User: The target is Immunity protein 10 from Comamonadaceae, and a designed minibinder is changed step by step against it.
Target sequence: MRTQPNLTTRVLHAQCSASAYDACYEMAFVYCQDPAQRYCFSLTRYPERDEMELMVSDQVLTQVNDLDLSLDGSVLTARLDAGVADQLDGTGQYVIHLEASDEELQQLVLALEKIFEGKQGFKQVL
Starting binder: NDEERRRIRARLSDAIANLMSSPPTDEEIEEARALVAELRGNPGLRSPERPASYFLQRLIAEESQ

Predicted structure:
């Protein structure tokens, strides 16, 4: 486990939109937005590429090969390496309380499985 | 270009925030529709503008209910 001085945890209360495959642009994505904070957490992956794209705060983005991400019920938790956090806004961990129906959670899982295909970073609790 | 993409992301962020807050005005809804239409006409835009646009489209549809 890497020790990261002074990284922050951001707690989001968000709605999400997710798709395992957008036929128009041939991509998988997850987009979560907390309206009270005006803050997004978004992952995108194209099937022909090894890296995913992580965007936060709607304006700051980077590409990563993998990401520590867990889904426990409707709570999505992400932990970022210090290097990744520094490339973004300095936030090292996200706890995202999703406001989502069962159907939306199913779509989220399908999207995340596609984004993390061939990777070790995504885990479902239970 | 990077400047244009940054401006589009800012417009998307503003539109999403407006539609997710208290009931949006007719003007805010029309700006959101115009933005989605503009992005449909620009096939060169990709991640991250497209996931945000999909989210905004969903918000617009919810306002029609």
């Amino acid at each position: 486990m890497r020790t990261q001085p002074n990284l922050t945890t951001r707690v989001l209360h968000a709605q999400c939109s997710a798709s395992a495959y957008d036929a128009c642009y041939e991509m998988a994505f997850v987009y979560c937005q907390d309206p009270a904070q005006r803050y997004c957490f978004s992952l995108t992956r194209y099937p022909e590429r090894d890296e995913m794209e992580l965007m936060v705060s709607d304006q700051v983005l980077t590409q990563v090969n993998d990401l520590d991400l867990s889904l426990d019920g409707s709570v999505l938790t992400a932990r970022l390496d210090a290097g990744v956090a520094d490339q973004l806004d300095g936030t090292g961990q996200y706890v995202i309380h999703l406001e989502a129906s069962d159907e939306e959670l199913q779509q989220l899982v399908l999207a995340l499985e596609k984004i993390f295909e061939g990777k070790q970073g995504f885990k479902q609790v239970l | 270009n990077d400047e244009e993409r940054r401006r589009i992301r800012a417009r998307l962020s503003d539109a999403i925030a407006n539609l997710m807050s208290s009931p949006p005005t007719d003007e805010e809804i029309e700006e959101a529709r115009a933005l989605v239409a503009e992005l449909r006409g620009n096939p060169g835009l990709r991640s991250p503008e497209r996931p945000a646009s999909y989210f905004l489209q969903r918000l617009i549809a919810e306002e029609s209910q």
Every structure and effect discussed here is a computed prediction from a structural model, plausible but untested in the laboratory. The first candidate combines three mutations: A10S and M20Q in the binder's first helix, and R58K in its third. Does it retain, exceed or fall short of the starting design's predicted binding?

Expert: It exceeds it, by prediction, so all three mutations carry forward into the new incumbent. A10 hardly meets the target, whereas S10 hydrogen-bonds to the target's Q59. M20 lies against the target's Q15, Q33 and P35; Q20 keeps the P35 contact and hydrogen-bonds to both glutamines. R58 bonds to Q15 and to the backbone of C16, and pairs with the target's E104; K58 keeps only that salt bridge. A likely reason for the gain is that polar side chains at 10 and 20 suit the glutamines facing them, though the three changes aren't separated.

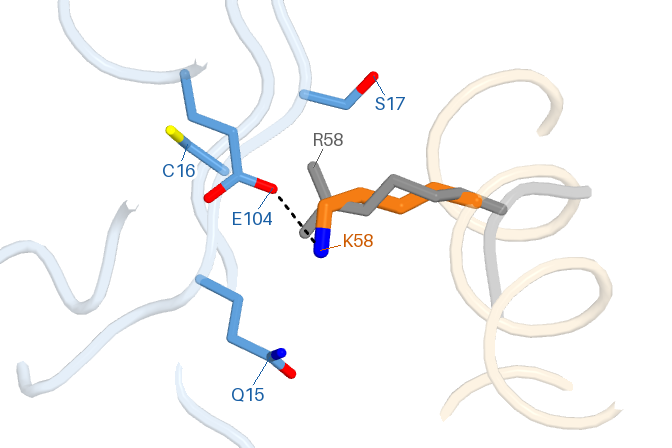
R58K near the target's Q15, C16, S17 and E104, with the old side chain in gray, the new one in orange and the target's residues in blue. Here and below, any dashes link polar atoms that lie close in one sampled model; the discussion ignores those that don't recur across predictions.

User: Next is P51A, a single mutation in helix 3. P51 rests on the target's M27, F29 and Y31. Would alanine tighten or loosen the predicted grip?

Expert: Tighten it, by a large predicted margin; A51 joins the incumbent. The smaller side chain still touches F29 and Y31 but gives up M27. Nearby, the binder's S47 gains a hydrogen bond to the target's T44 and contacts with T44 and Y46, while the binder's R46 loses its contact with Y46 and its salt bridge with the target's E48. P48 also lets go of L61. This mixed exchange doesn't explain so large a gain. One possible inference is that alanine simply suits a helix better than proline does.

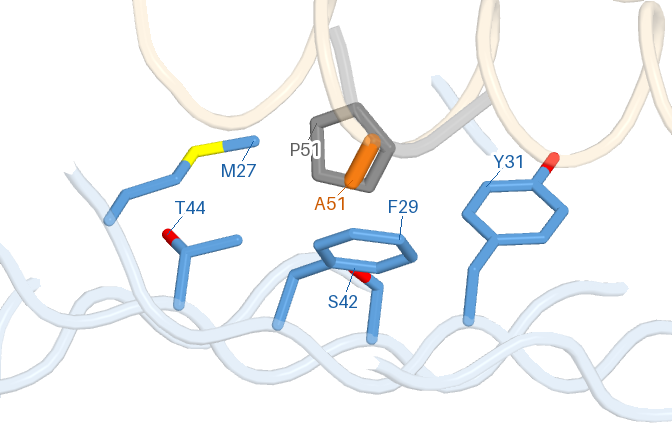
P51A beside the target's M27, F29, Y31, S42 and T44.

User: Now two arginines become lysines: R9K in helix 1 and R50K in helix 3. Positive charge stays at both. Is the pair positive, negative or null for predicted affinity?

Expert: Strongly negative, most likely, so the incumbent keeps both arginines. R9 hydrogen-bonds to the target's Q59 and to the backbone of D58; K9 only lies against Q59. Bonds from the binder's R6 and S10 to Q59 disappear too. At the other site, R50 touches the target's M27, while K50 touches M27 and Y25 and hydrogen-bonds to Y46. The losses gather around position 9, which makes R9K the likelier culprit, but this candidate can't prove it.

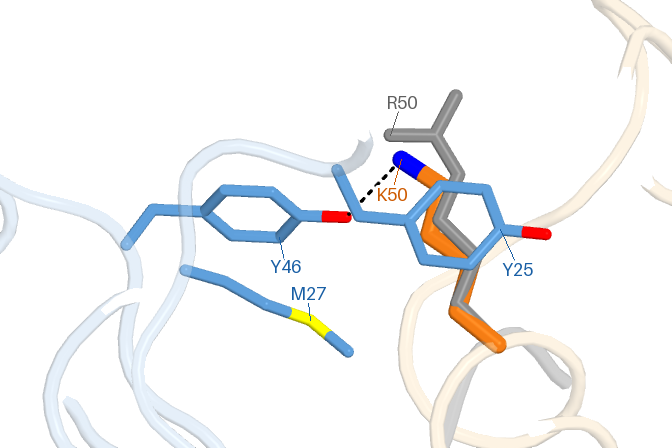
R50K near the target's Y25, M27 and Y46.

User: A17F puts a large aromatic ring in helix 1, where A17 touches the target's R38. What does it do to the strength of the predicted complex?

Expert: Nothing notable is expected, and the incumbent keeps A17. F17 still rests against R38 and picks up no other target contact. The extra bulk seems to be accommodated without being put to use, which would fit a site at the margin of the interface.

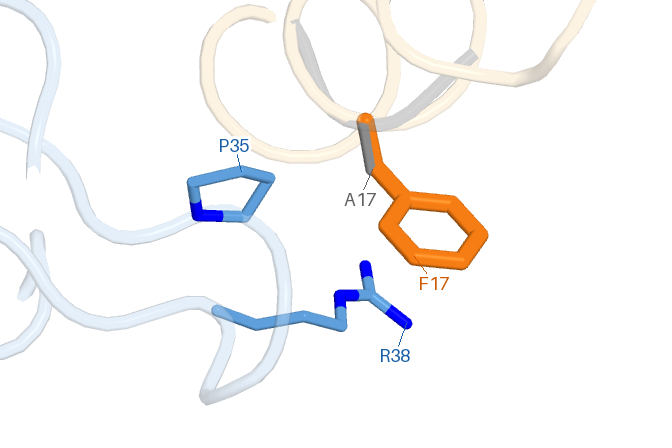
A17F beside the target's P35 and R38.

User: R50K returns, this time with Y54M, also in helix 3. Y54 lies against the target's Y25 and F29. Does the pair make a better binder?

Expert: Yes, a better one by prediction, and both mutations carry forward. K50 again touches Y25 and M27 and hydrogen-bonds to Y46, where R50 touched only M27. M54 keeps Y25 and F29 and adds D22. Elsewhere the binder's S13 gains a hydrogen bond to the target's R38, while S47 loses one to E53. A flexible, nonpolar methionine plausibly suits the aromatic pair, but the gain belongs to the two changes together. It also shows that R50K can sit in an improved design, which deepens the suspicion about R9K.

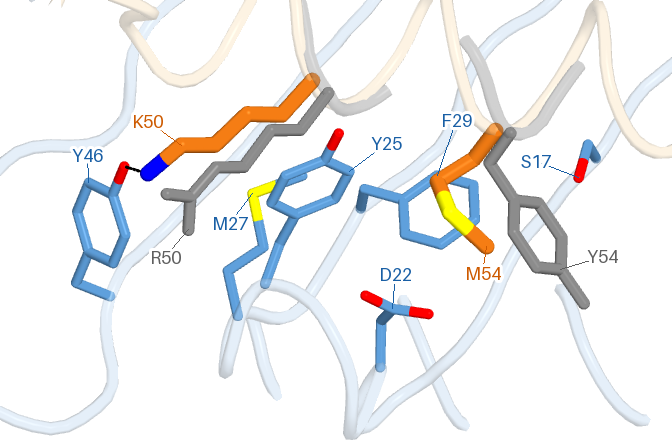
Y54M and R50K among the target's S17, D22, Y25, M27, F29 and Y46.

User: R9E tests position 9 alone, reversing its charge. R9 currently hydrogen-bonds to the target's Q59 and lies along Q59 and L61. Does the candidate retain, exceed or fall short of the incumbent's predicted binding?

Expert: It falls far short, by prediction, and R9 stays. E9 makes only a marginal approach to the target's D58, and the Q59 and L61 contacts vanish. The binder's S10 loses its bond to Q59 and S13 its contact with D58. S47 regains a bond to E53, evidently too little to compensate. A negative side chain beside the acidic D58 is a probable source of the trouble.

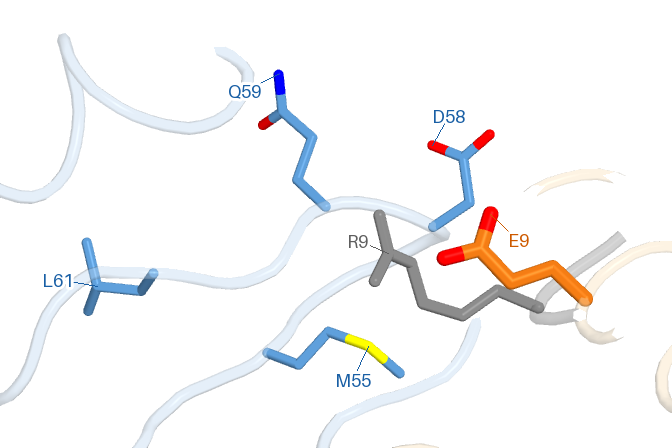
R9E near the target's M55, D58, Q59 and L61.

User: The next candidate has Q20E in helix 1, R40F in helix 2 and A51R in helix 3. Would these tighten or loosen the predicted grip?

Expert: Loosen it drastically, most likely; none is kept. In the incumbent, Q20 bonds to the target's Q15 and Q33 and touches P35, R40 touches C24, and A51 rests on F29 and Y31. The model can't place the altered binder dependably, so there are no new contacts to compare. A long, charged arginine in place of a small alanine against two aromatic residues is a reasonable suspect, but the three mutations aren't isolated.

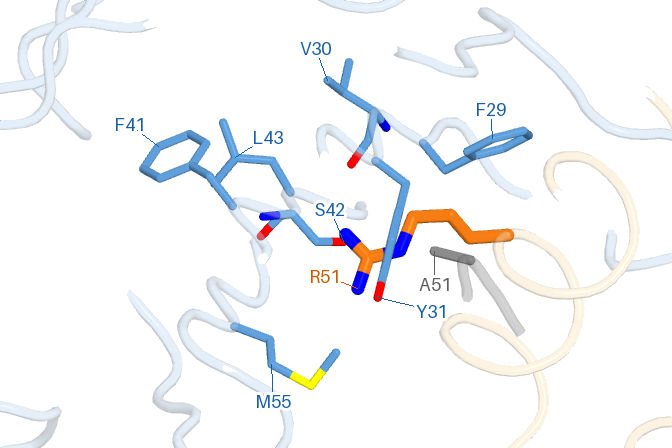
A51R laid onto the earlier design's pose, with the target's F29, V30, Y31, F41, S42, L43 and M55.

User: K50R, M54L and K58R all fall in helix 3, and each swaps a residue for a chemically similar one. Positive, negative or null for predicted affinity?

Expert: Null, most likely, so the incumbent is unchanged. R50 reproduces K50's contacts with the target's Y25 and M27 and its bond to Y46. L54 covers D22, Y25 and F29 just as M54 does. R58 holds the salt bridge with E104 and bonds to the backbone of C16, giving up K58's contacts with C16 and S17. Similar charge and greasiness seem to be enough at these three positions.

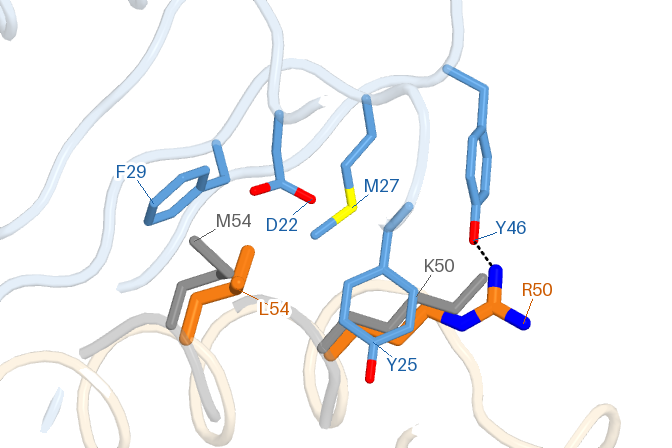
M54L and K50R near the target's D22, Y25, M27, F29 and Y46.

User: Another trio: R9M in helix 1, R46E in the loop before helix 3, and K50N within that helix. What happens to the strength of the predicted complex?

Expert: It weakens greatly, by prediction, and the incumbent stands. M9 trades Q59 and L61 for contacts with the target's M55 and D58, and loses the hydrogen bond to Q59. R6 and S10 lose their bonds to Q59 as well. N50 still touches Y25 and M27 but no longer bonds to Y46. E46, like R46, has only slight contact with the target's Y46. The lost polar contacts around Q59 are a plausible cause, with K50N a possible contributor.

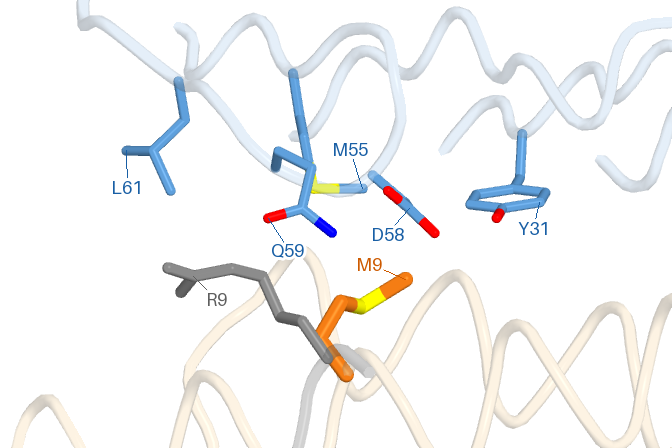
R9M near the target's Y31, M55, D58, Q59 and L61.

User: S47R puts a long, positive side chain at the start of helix 3. S47 hydrogen-bonds to the target's T44 and touches T44 and Y46. Does the mutation make a better binder?

Expert: No, it's predicted to be no different, so S47 stays. R47 keeps contact with T44 and Y46, adds M27, and forms salt bridges with the target's E51 and E53. It loses the T44 bond, and at a distance S13 loses its bond to R38 while I16 loses contact with Q33. Perhaps these losses offset the new charge pairing; the contacts alone don't settle it.

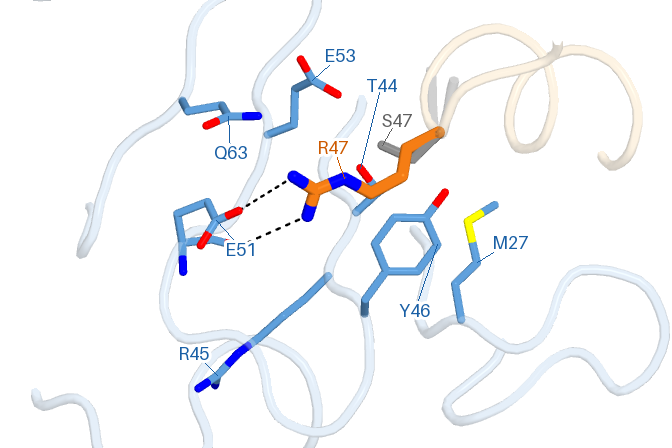
S47R near the target's M27, T44, R45, Y46, E51, E53 and Q63.

User: A52R and M54Y come together in helix 3. A52 touches the target's Y31; M54 covers D22, Y25 and F29. Does this candidate retain, exceed or fall short of the incumbent's predicted binding?

Expert: It falls far short, by prediction, and neither mutation is kept. No reliable placement emerges for either new side chain. Tyrosine at 54 was present in earlier incumbents, so A52R is the stronger suspect: a bulky, charged side chain replaces a small one facing Y31. That remains an inference, since the two arrive together.

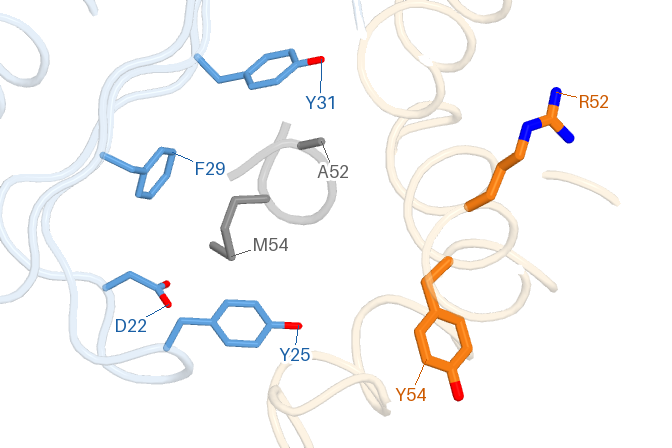
M54Y and A52R laid onto the earlier design's pose, with the target's D22, Y25, F29 and Y31.

User: R9L in helix 1 is paired with S53M in helix 3, where S53 only grazes the target's Y25. Would they tighten or loosen the predicted grip?

Expert: Loosen it, most likely, so R9 and S53 remain. L9 touches the target's M55 and Q59 but can't replace the arginine's hydrogen bond to Q59. M53 gains a proper contact with Y25, while R40 loses C24 and K58 loses C16. Losing a polar partner for Q59 is a plausible reason, though S53M isn't cleared.

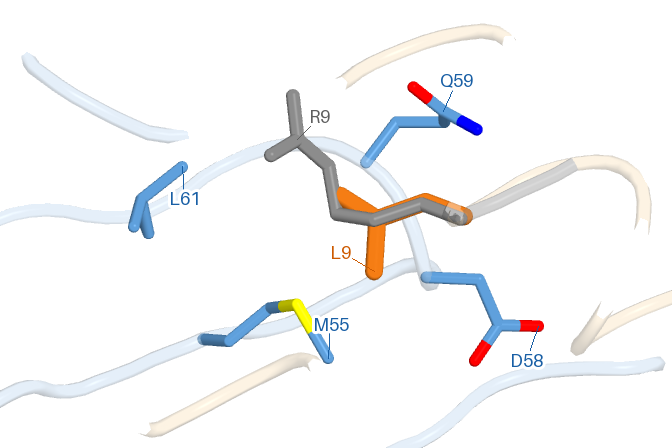
R9L near the target's M55, D58, Q59 and L61.

User: A17L revisits the helix 1 position beside the target's R38. Positive, negative or null for predicted affinity?

Expert: Null, most likely; A17 stays. L17 touches P35 as well as R38, but S13 loses its hydrogen bond to R38 and D14 its salt bridge with the same residue. The added nonpolar contact may be cancelled by those polar losses.

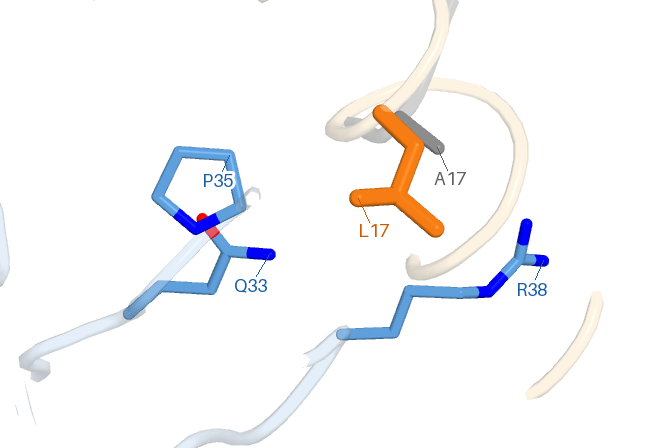
A17L near the target's Q33, P35 and R38.

User: L39V in helix 2 comes with R46E in the loop. Both sites lie at the edge, near the target's Y25 and Y46 respectively. What do they do to the strength of the predicted complex?

Expert: Nothing notable is expected, and neither is carried forward. V39 and E46 meet the target as faintly as L39 and R46 do. S10 loses its bond to Q59, while R9 gains one to the backbone of D58. Such slight contacts at both sites probably explain the small effect.

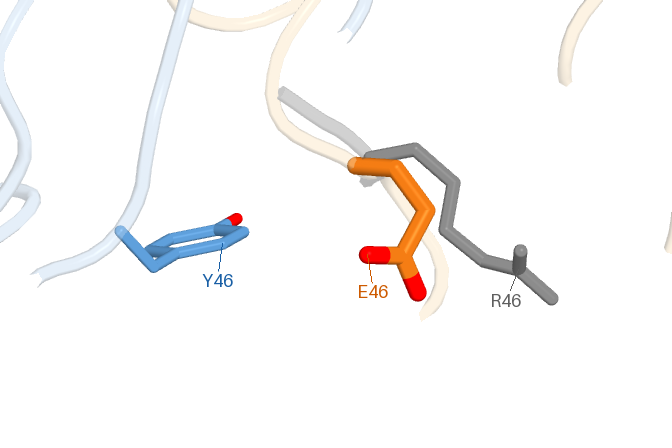
R46E beside the target's Y46.

User: M54W tests a still larger aromatic side chain at 54, on its own. Does it make a better binder?

Expert: No, a far worse one by prediction, and M54 stays. The model finds no trustworthy placement, so M54's contacts with the target's D22, Y25 and F29 have no counterpart to compare. Since methionine, leucine and tyrosine have all appeared here in well-placed designs, tryptophan's greater size is the likely problem.

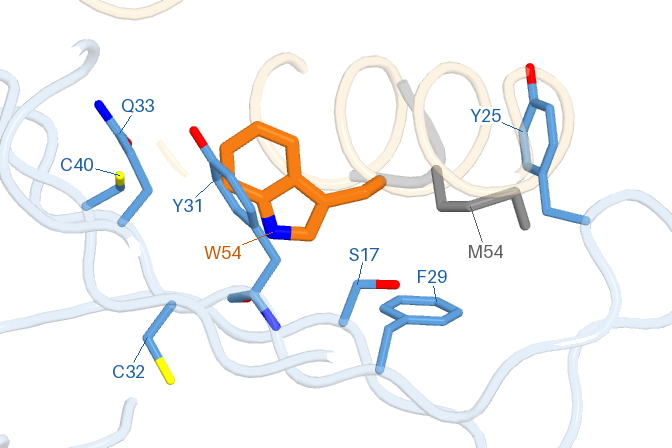
M54W laid onto the earlier design's pose, with the target's S17, Y25, F29, Y31, C32, Q33 and C40.

User: F55Q and E62S are both in helix 3. F55 spans the target's Q15, C16, S17, Y31 and Q33; E62 sits near E104, a like charge. Does the candidate retain, exceed or fall short of the incumbent's predicted binding?

Expert: It falls short, by prediction, so both original residues stay. Q55 hydrogen-bonds to S17 and its backbone but touches only S17 and Y31, abandoning Q15, C16 and Q33. S62 has no lasting target contact, which removes the like-charge approach. Because that second change should ease repulsion, the loss of F55's broad aromatic surface is the likelier cause, though not an isolated one.

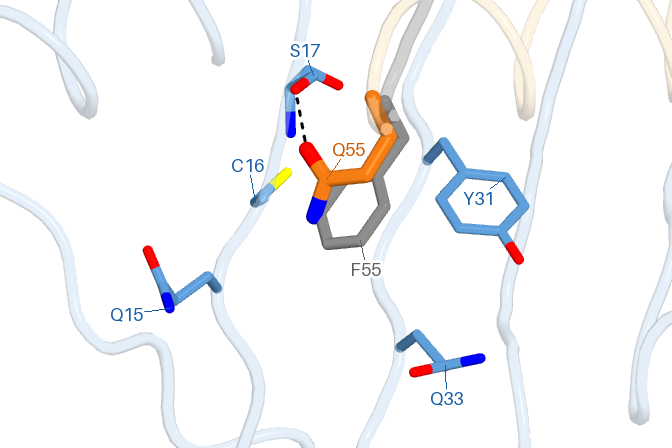
F55Q near the target's Q15, C16, S17, Y31 and Q33.

User: R9S and Q20T shorten two polar side chains in helix 1. Would they tighten or loosen the predicted grip?

Expert: Loosen it, most likely; R9 and Q20 stay. S9 bonds to the backbone of the target's D58 but loses Q59 and L61. T20 still touches P35 but loses its hydrogen bonds to Q15 and Q33. Both shorter side chains probably leave polar partners unsatisfied, and their shares of the loss can't be divided.

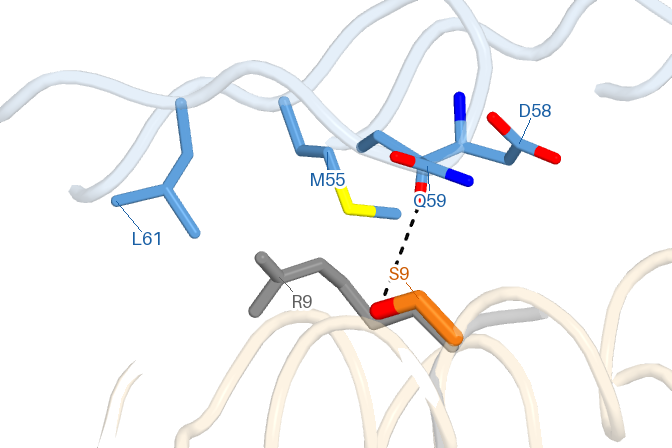
R9S near the target's M55, D58, Q59 and L61.

User: D14W in helix 1 and R40E in helix 2 come together. D14 forms a salt bridge with the target's R38, and R40 touches C24. Positive, negative or null for predicted affinity?

Expert: Null, most likely, so the incumbent is kept. W14 barely meets R38, and the salt bridge is gone, along with S13's bond and A17's contact there. E40 still touches C24. The contacts don't explain why these losses carry no visible cost; perhaps the R38 edge contributes little overall.

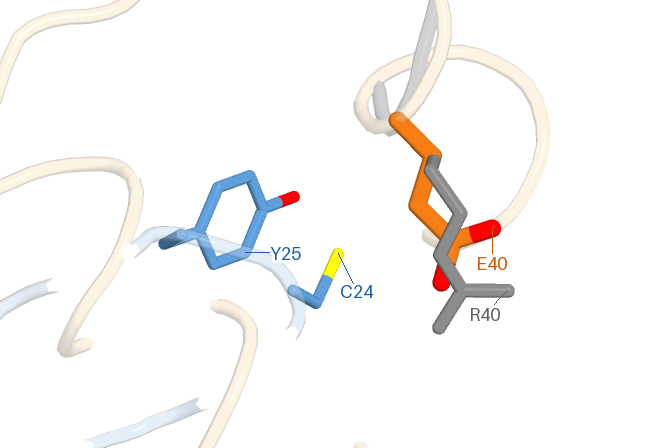
R40E near the target's C24 and Y25.

User: Which design stands at the end, and how does it differ from the start?

Expert: The best is the incumbent formed when R50K and Y54M were added. It carries A10S, M20Q, R58K, P51A, R50K and Y54M, and is predicted to bind far better than the starting design.
Final binder: NDEERRRIRSRLSDAIANLQSSPPTDEEIEEARALVAELRGNPGLRSPEKAASMFLQKLIAEESQ

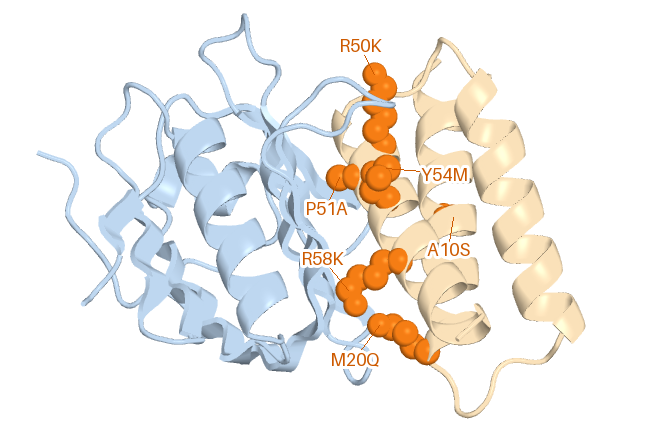
The whole final complex, with the target in pale blue, the binder in pale orange and the side chains that differ from the start as orange spheres.

User: What does this target want from a binder, then?

Expert: The predictions favor arginine at binder position 9, hydrogen-bonding to the target's Q59. Every replacement tried there fares worse, including lysine, so positive charge alone seems insufficient. Only glutamate was tested by itself, however. Serine at 10 and glutamine at 20 offer further polar partners for Q59, Q15 and Q33, though their individual value isn't isolated.

In helix 3, the predictions favor a compact, largely nonpolar face against the target's aromatic residues. Alanine at 51 is strongly favored over proline, and alanine at 52 fits against Y31; arginine at either place appears only in candidates that fail badly. Phenylalanine at 55 covers a broad patch that glutamine doesn't. At 54, methionine or leucine looks suitable, and tryptophan is best avoided.

Around that face, a positive side chain suits 50, near Y25, M27 and Y46, and 58, near the acidic E104. Lysine and arginine look interchangeable at both in the final setting. Positions 17 and 47 tolerate quite different side chains with little predicted change, so extra contacts there promise little. The broader lesson is to protect the Q59 bond and the close-fitting helix 3 face before decorating the edges.